# Fitting a nanobody to a charged and aromatic enzyme surface

A surface that mixes charges with aromatic rings poses a double problem. A binder must cover the rings closely, yet any charged group it buries loses its water and needs a polar partner in return. The site considered here was such a surface, built largely from loops and helices in a mycothiol-dependent maleylpyruvate isomerase metal-binding domain-containing protein from Intrasporangiaceae.

Target sequence: MTTVTTPGALTDPRPITDLLTPVAAECRRVLEAAADHDWSPRAGDLDWSCSHTAGHVADVLFSYAVQVVARPVDSYLPMEVTVEPSATPDGLVRSVVTCTELLRLACGAAPVGVRAWHPAGMADAEGFAAMGVVEVLVHTHDITSGLGLDWAPPPDLSAPVVTRLFPDAPAGDPAQVLLWCCGRAALPDRPRLETWRWDPTVRR

Starting nanobody (VHH) sequence: QVQLVESGGGLVQPGRSLRLSCAASGYQVGSLREAWYRQAPGKQRELVASIRRTGKINYADSVKGRFTISRDNGKNTVYLQMNSLKPEDTAVYYCNVDWDSYWGQGTQVTVSS

Backbone model:
Amino acid sequence: MTTVTTPGALTDPRPITDLLTPVAAECRRVLEAAADHDWSPRAGDLDWSCSHTAGHVADVLFSYAVQVVARPVDSYLPMEVTVEPSATPDGLVRSVVTCTELLRLACGAAPVGVRAWHPAGMADAEGFAAMGVVEVLVHTHDITSGLGLDWAPPPDLSAPVVTRLFPDAPAGDPAQVLLWCCGRAALPDRPRLETWRWDPTVRR
Amino acid sequence: QVQLVESGGGLVQPGRSLRLSCAASGYQVGSLREAWYRQAPGKQRELVASIRRTGKINYADSVKGRFTISRDNGKNTVYLQMNSLKPEDTAVYYCNVDWDSYWGQGTQVTVSS
Repeated sequence: MTTVTTPGALTDPRPITDLLTPVAAECRRVLEAAADHDWSPRAGDLDWSCSHTAGHVADVLFSYAVQVVARPVDSYLPMEVTVEPSATPDGLVRSVVTCTELLRLACGAAPVGVRAWHPAGMADAEGFAAMGVVEVLVHTHDITSGLGLDWAPPPDLSAPVVTRLFPDAPAGDPAQVLLWCCGRAALPDRPRLETWRWDPTVRR
Repeated sequence: QVQLVESGGGLVQPGRSLRLSCAASGYQVGSLREAWYRQAPGKQRELVASIRRTGKINYADSVKGRFTISRDNGKNTVYLQMNSLKPEDTAVYYCNVDWDSYWGQGTQVTVSS
């Protein structure tokens, strides 16, 4: 059993928020090892280079942390991060890891009952954390594909976010199911999705 | 659900203009990054123009000075004004919202004499 209730359990456990630490560590391990590669190729099937994709992940994670803190009801704040054009792969990886930690800190500190706007719906702290995990794992898959590396998201980091964000996900290996849910890969009996959506809202 | 519907494509002569529209629903235009991409036959899809939620605009070098991205929040619509059209602008043009998340069906632009 991967979910543990600590003795003297908190009234508001945040198991997906806690996943942001090992997610950042795995992203760092894989992408730092590739820091000497040329990051100008496209990340997987995206229309962006591996460098631009890493910068996008950092900006998205920053924006999610901002949403959890500011709690707007109808928009993002008019703020974003832009990674410098001269950023090295090491600097990009550090930026992603740092923004993953910012999201973890924001979600960990959020009061019970927090809701904030996202284009897919009003989400709680665990919903933003789950979307953050997906952004890191799936775009790390895109980047490693663009760099010619053999890597897949860890199943134990994938399963909780599949459950949280994809209520209609099929059974199967959590890493393969995650990639299918996000339009990156086929499953043996299901074609690759052309479009995909997640649901970060709080369900009854 | 974010939904995007492009219109305004067509066949035009070189040097003429077209204005593409992307009618959006399911979100408020201006609150996300909006972009136009294009894909010519046998080529990869490429960014043409984008406008971020901060208002920052980027253009592909091949269209700078000729194309203008804009938005009308009251009509919930994103526009691409395309002036001084060239045969190399021939492509299917796609409206895109929130980076890689939401795409329209595309509208054909053909520039030929």

All structures and outcomes below were predicted by computation, and none was measured. Residues are numbered sequentially along each chain, without an antibody numbering scheme.

In the starting model, the nanobody's CDR1 lay against target Ser75, Tyr76, Trp117 and Pro119. CDR2 engaged Asp59, Ser63 and the loop from Tyr76 to Glu80, while CDR3 met Trp48, His56, Arg184 and Arg197. The framework also reached target Arg42 and Asp47. Each design was made from, and compared with, the best one so far, called the reference.

## 1. W99Y

The change W99Y, in CDR3, had a strongly negative predicted effect. Binder Trp99 had rested against target Trp48 and His56, but with tyrosine the complex could not be modelled with confidence. A smaller ring may have covered these residues too poorly, although no reliable contacts were available to confirm this. The starting design remained the reference.

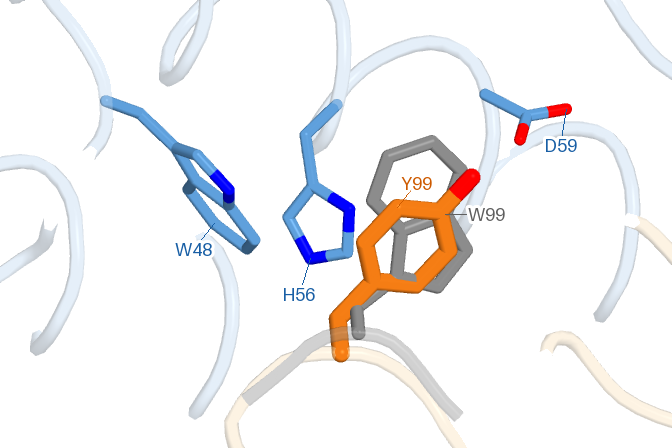
W99Y near target Trp48, His56 and Asp59, with the old side chain in gray, the new one in orange and target residues in blue. These views use one predicted model apiece and draw its polar contacts as dashes; some don't hold up in repeat predictions, and the text doesn't count them.

## 2. G30S

With G30S, in CDR1, the design ranked higher. Neither glycine nor serine made a lasting contact with the target, so the contacts did not explain the gain. Serine restricts the backbone more than glycine does and may have steadied the loop. This design became the reference.

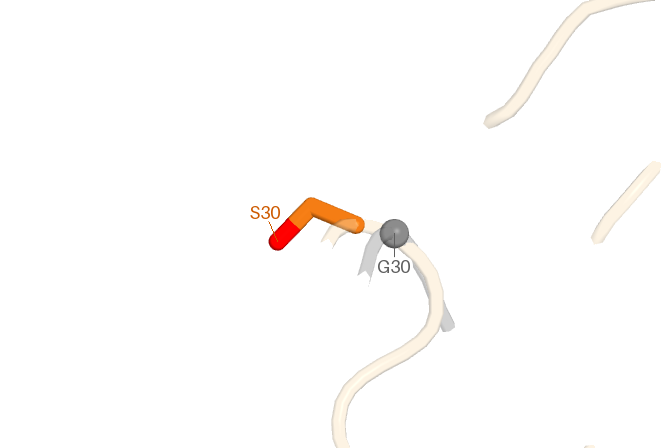
G30S, with no target residue near enough to be shown.

## 3. W99Y with Ser30 present

Applied to the new reference, W99Y was computed to be unfavorable. This time the tyrosine could be placed, and it lay against target Trp48 and His56 just as tryptophan had. Having the same partners need not mean covering them equally well, and the broader indole probably offered more surface. Trp99 was kept.

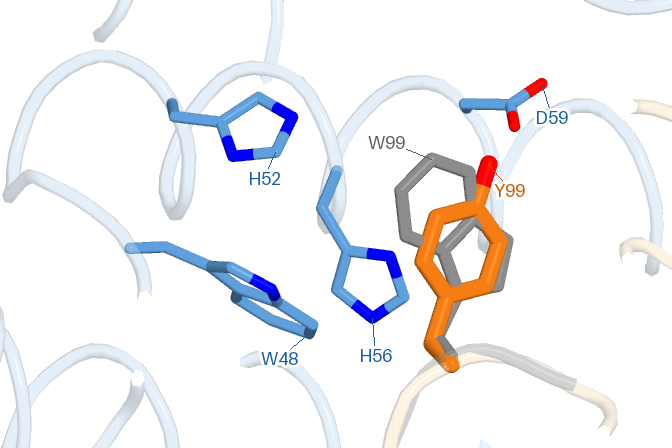
W99Y beside target Trp48, His52, His56 and Asp59.

## 4. S101H

The modelled interface improved with S101H, in CDR3. Binder Ser101 had contributed only a backbone hydrogen bond to target Arg197. Histidine instead hydrogen-bonded to target Glu135 and packed against Trp196 and Trp198, while the backbone of binder Val2 picked up a bond to Arg197.

An imidazole is both flat and polar, which plausibly suited a spot where tryptophans adjoin a carboxylate. His101 joined Ser30 in the reference.

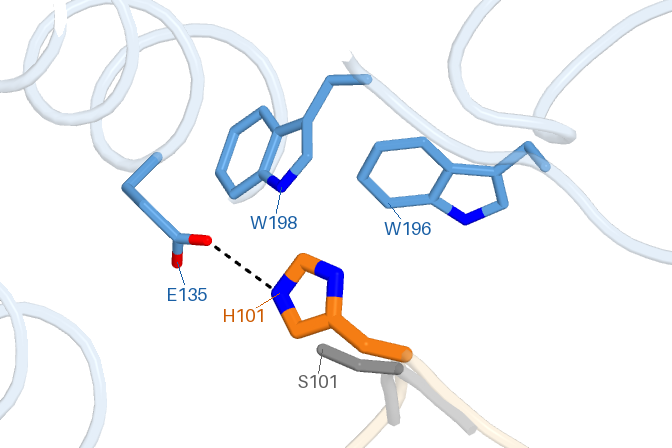
S101H among target Glu135, Trp196 and Trp198.

## 5. W99Y with Ser30 and His101 present

On this background, W99Y ranked lower. Binder Trp99 now spanned target Trp48, His52 and His56, whereas tyrosine missed His52. Elsewhere, binder Val2, Tyr37 and Asp100 lost their respective contacts with target Arg197, Trp48 and Leu46. The repeated preference for tryptophan suggested that ring size mattered here, and the reference stood.

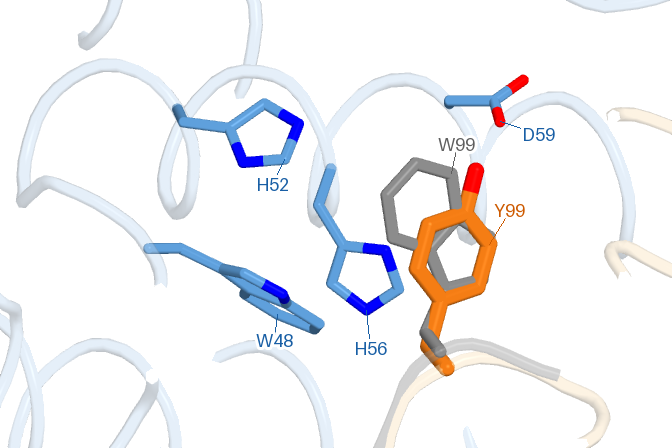
W99Y in the His101 background, with target Trp48, His52, His56 and Asp59.

## 6. H101E

The design carrying H101E was far inferior by the score. Glutamate gave up histidine's hydrogen bond to target Glu135 and its packing on Trp196 and Trp198, and it placed a negative charge close to Glu135. The contacts of binder Val2 with target Arg197, Tyr37 with Trp48 and Asp100 with Leu46 also disappeared. Charge repulsion, added to the loss of the ring, was the likely cause. His101 stayed.

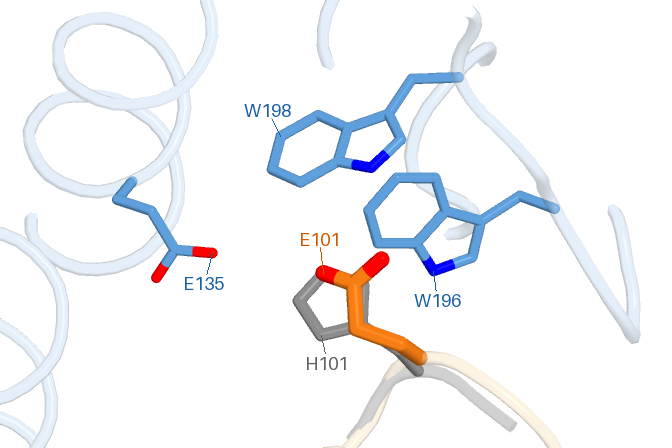
H101E next to target Glu135, Trp196 and Trp198.

## 7. L32F

L32F, in CDR1, made the modelled interface deteriorate sharply. Phenylalanine touched the same target residues as leucine: Tyr76, Trp117 and Pro119. However, neighboring binder Ser31 came away from target Ser75, and Val2 lost its backbone bond to Arg197. A larger, more rigid side chain may have displaced the loop even while it kept its own partners. The reference retained leucine.

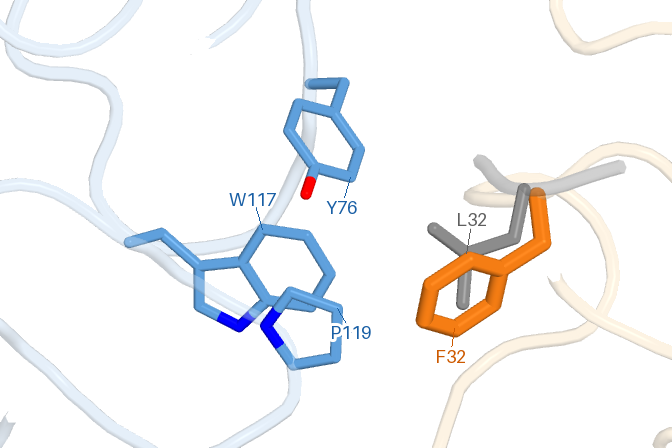
L32F against target Tyr76, Trp117 and Pro119.

## 8. R53F

For R53F, in CDR2, the predicted effect was heavily negative. Binder Arg53 had packed on target Tyr76 and hydrogen-bonded to Ser63 and to the backbone of Leu77 and Met79. Phenylalanine, which has no side-chain donors, merely lay against Leu77 and Pro78.

Binder Thr54 also lost target Met79 and Glu80, and binder Tyr27 left Trp117. New contacts from binder Asp98 to target Tyr76 and Pro119, and from Trp99 to Asp59, did not compensate. Arginine's long reach and multiple donors appeared to fasten this target loop, and it was kept.

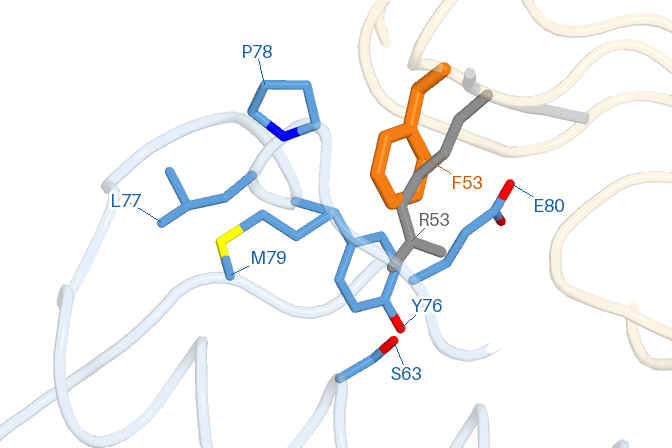
R53F beside target Ser63 and the loop from Tyr76 to Glu80.

## 9. Y102F

Y102F removed a hydroxyl from CDR3 and was computed to be unfavorable. Phenylalanine preserved the packing on target Arg197 and also touched Pro119, as did binder Val2, while binder Asp100 lost target Leu46. No hydrogen bond to the target had been attributed to the hydroxyl, so the contacts gave no clear reason for the decline. The change was dropped.

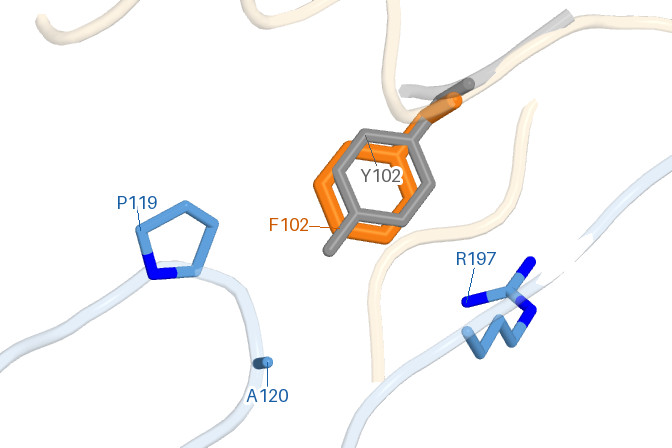
Y102F near target Pro119, Ala120 and Arg197.

## 10. S31M

The design with S31M, in CDR1, ranked lower. Both serine and methionine touched target Ser75, and the longer chain found no further partner. The contacts left the result unexplained, though a flexible, nonpolar side chain may be a poor match for this polar stretch. Ser31 remained.

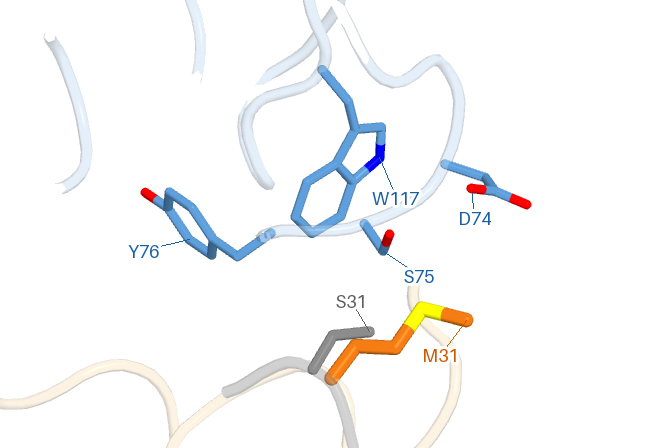
S31M with target Asp74, Ser75, Tyr76 and Trp117.

## 11. Y102Q

With Y102Q, the modelled interface deteriorated greatly. Tyrosine had packed on target Arg197, but glutamine held no consistent contact. Binder Val2 traded its bond to Arg197 for packing on Pro119, and binder Tyr37 and Asp100 lost target Trp48 and Leu46, respectively.

Aromatic faces often pair well with arginine. Since phenylalanine had cost less than glutamine, the ring probably supplied much of tyrosine's value, though not all. The reference was unchanged.

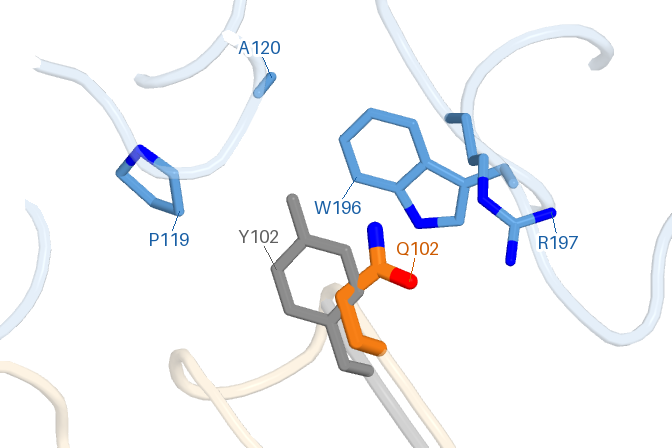
Y102Q near target Pro119, Ala120, Trp196 and Arg197.

## 12. L32W

L32W proved much inferior by the score. Leucine had fitted among target Tyr76, Trp117 and Pro119, whereas tryptophan yielded no trustworthy arrangement of the complex. Together with the phenylalanine result, this suggested a space too confined for an aromatic ring. Leu32 was retained.

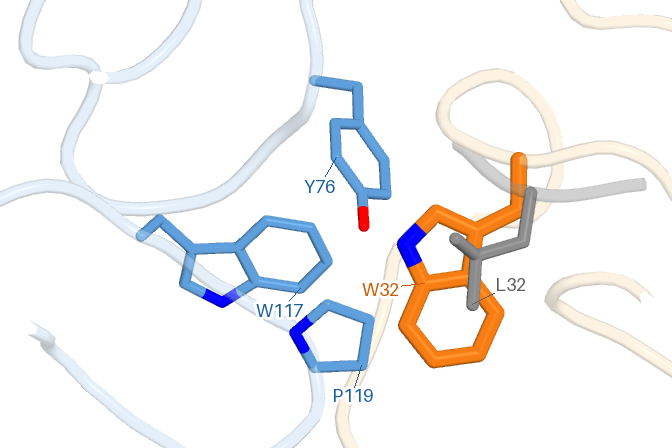
L32W with target Tyr76, Trp117 and Pro119.

## 13. D100V

The predicted effect of D100V, in CDR3, was negative. Binder Asp100 had formed a salt bridge with target Arg184 and packed on Leu46 and Trp48, and valine kept only Trp48. Hydrogen bonds from binder Val2, Tyr37 and His101 to target Arg197, Trp48 and Glu135, respectively, were lost as well. Removing the counter-charge to Arg184 was the simplest explanation. The reference kept its aspartate.

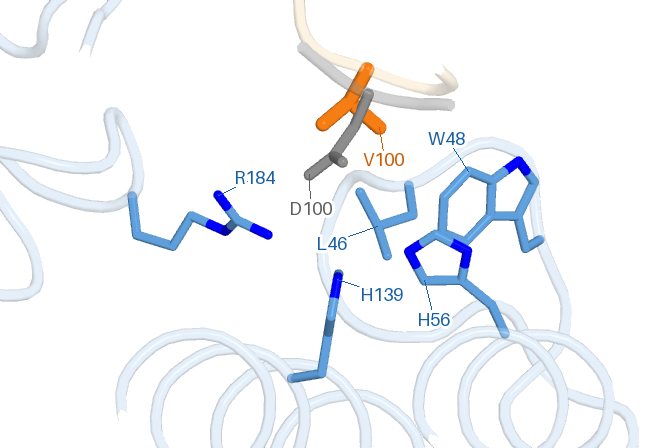
D100V among target Leu46, Trp48, His56, His139 and Arg184.

## 14. Q28K and D100E

Made together, Q28K and D100E gave a design that was superior by the score. In CDR1, Gln28 had lacked a regular partner, whereas lysine formed a salt bridge with target Asp74. In CDR3, glutamate preserved the bridge to target Arg184 and, being longer than aspartate, exchanged packing on Leu46 and Trp48 for packing and a hydrogen bond with Trp196.

Binder Ser31 gained a hydrogen bond to the backbone of target Tyr76, and the backbone of His101 replaced that of Val2 in bonding to target Arg197. Binder Tyr37 lost its bond to Trp48, and binder Arg45 lost its salt bridge to Asp47. Both changes were chemically sensible, but neither was tested alone, so the credit belonged to the pair. Both entered the reference.

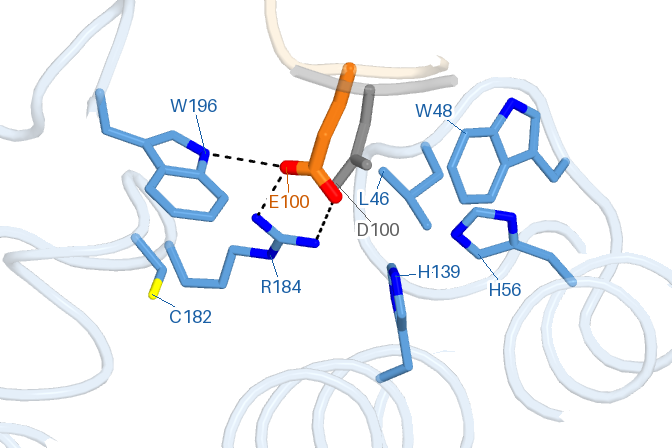
D100E with nearby target residues, including Leu46, Trp48, Arg184 and Trp196.

## 15. Y27N and R52A

Combining Y27N with R52A left the ranking about the same. In CDR1, asparagine kept tyrosine's packing on target Trp117 and added hydrogen bonds to that residue and to the Pro119 backbone. In CDR2, alanine gave up arginine's salt bridges to target Asp59 and Glu80 and only grazed Glu80.

Binder Gln1 and Ser31 gained packing on target Arg197 and Tyr76, respectively, and the bridge from binder Arg45 to Asp47 returned, while binder Arg53 lost its bond to Leu77. A gain may have offset a loss, or both changes may have mattered little. Neither was carried forward.

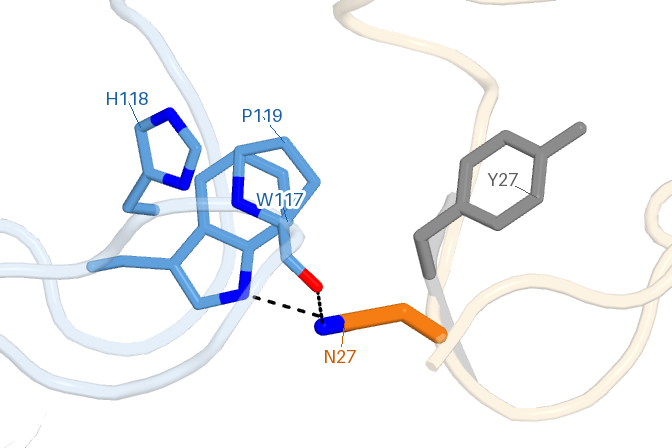
Y27N beside target Trp117, His118 and Pro119.

## 16. R52N and W99T

The pair R52N and W99T was computed to be unfavorable. Binder Asn52 offered a hydrogen bond to target Glu80 in place of the salt bridges to Asp59 and Glu80. Binder Thr99 still touched target Trp48 but no longer reached His52 or His56, and binder Ser31 lost its bond to the Tyr76 backbone. The decline agreed with the earlier preference for a large ring at position 99, but it could not be assigned to either change alone. The reference stood.

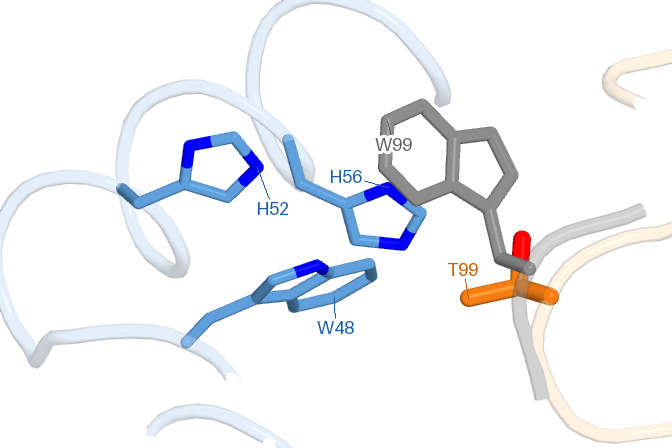
W99T with target Trp48, His52 and His56.

## The resulting design

Design 14 was the best overall. It carried Q28K, G30S, D100E and S101H, ranked far higher than the start and had a confidently predicted interface.

Its sequence: QVQLVESGGGLVQPGRSLRLSCAASGYKVSSLREAWYRQAPGKQRELVASIRRTGKINYADSVKGRFTISRDNGKNTVYLQMNSLKPEDTAVYYCNVDWEHYWGQGTQVTVSS

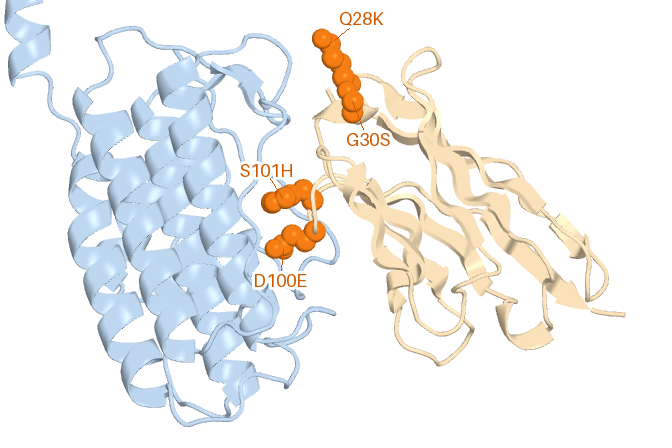
The whole final complex, with the target in pale blue, the binder in pale orange and side chains that differ from the start as orange spheres.

## What the predictions favor for this target

In CDR3, the predictions favored tryptophan at binder position 99 to span target Trp48, His52 and His56, and an acid at 100 to meet Arg184. They favored histidine at 101 against Trp196 and Trp198, although its bond to Glu135 was not seen in the final model, and tyrosine at 102 against Arg197.

In CDR1, they favored serine at 30 and 31 and a compact leucine at 32 among target Tyr76, Trp117 and Pro119. Lysine at 28, facing target Asp74, was supported only in combination with Glu100. In CDR2, the clearest preference was for arginine at 53, donating hydrogen bonds to target Ser63 and the loop backbone. Binder Arg52 paired with target Asp59 and Glu80 but was never shown to be essential, while Thr54 and framework residues Tyr37 and Gln44 made contacts that went untested.

The predictions argued against a smaller ring at 99, aromatic bulk at 32, methionine at 31, loss of the ring or hydroxyl at 102, a negative charge beside target Glu135, and nonpolar replacements for the charged side chains at 53 and 100.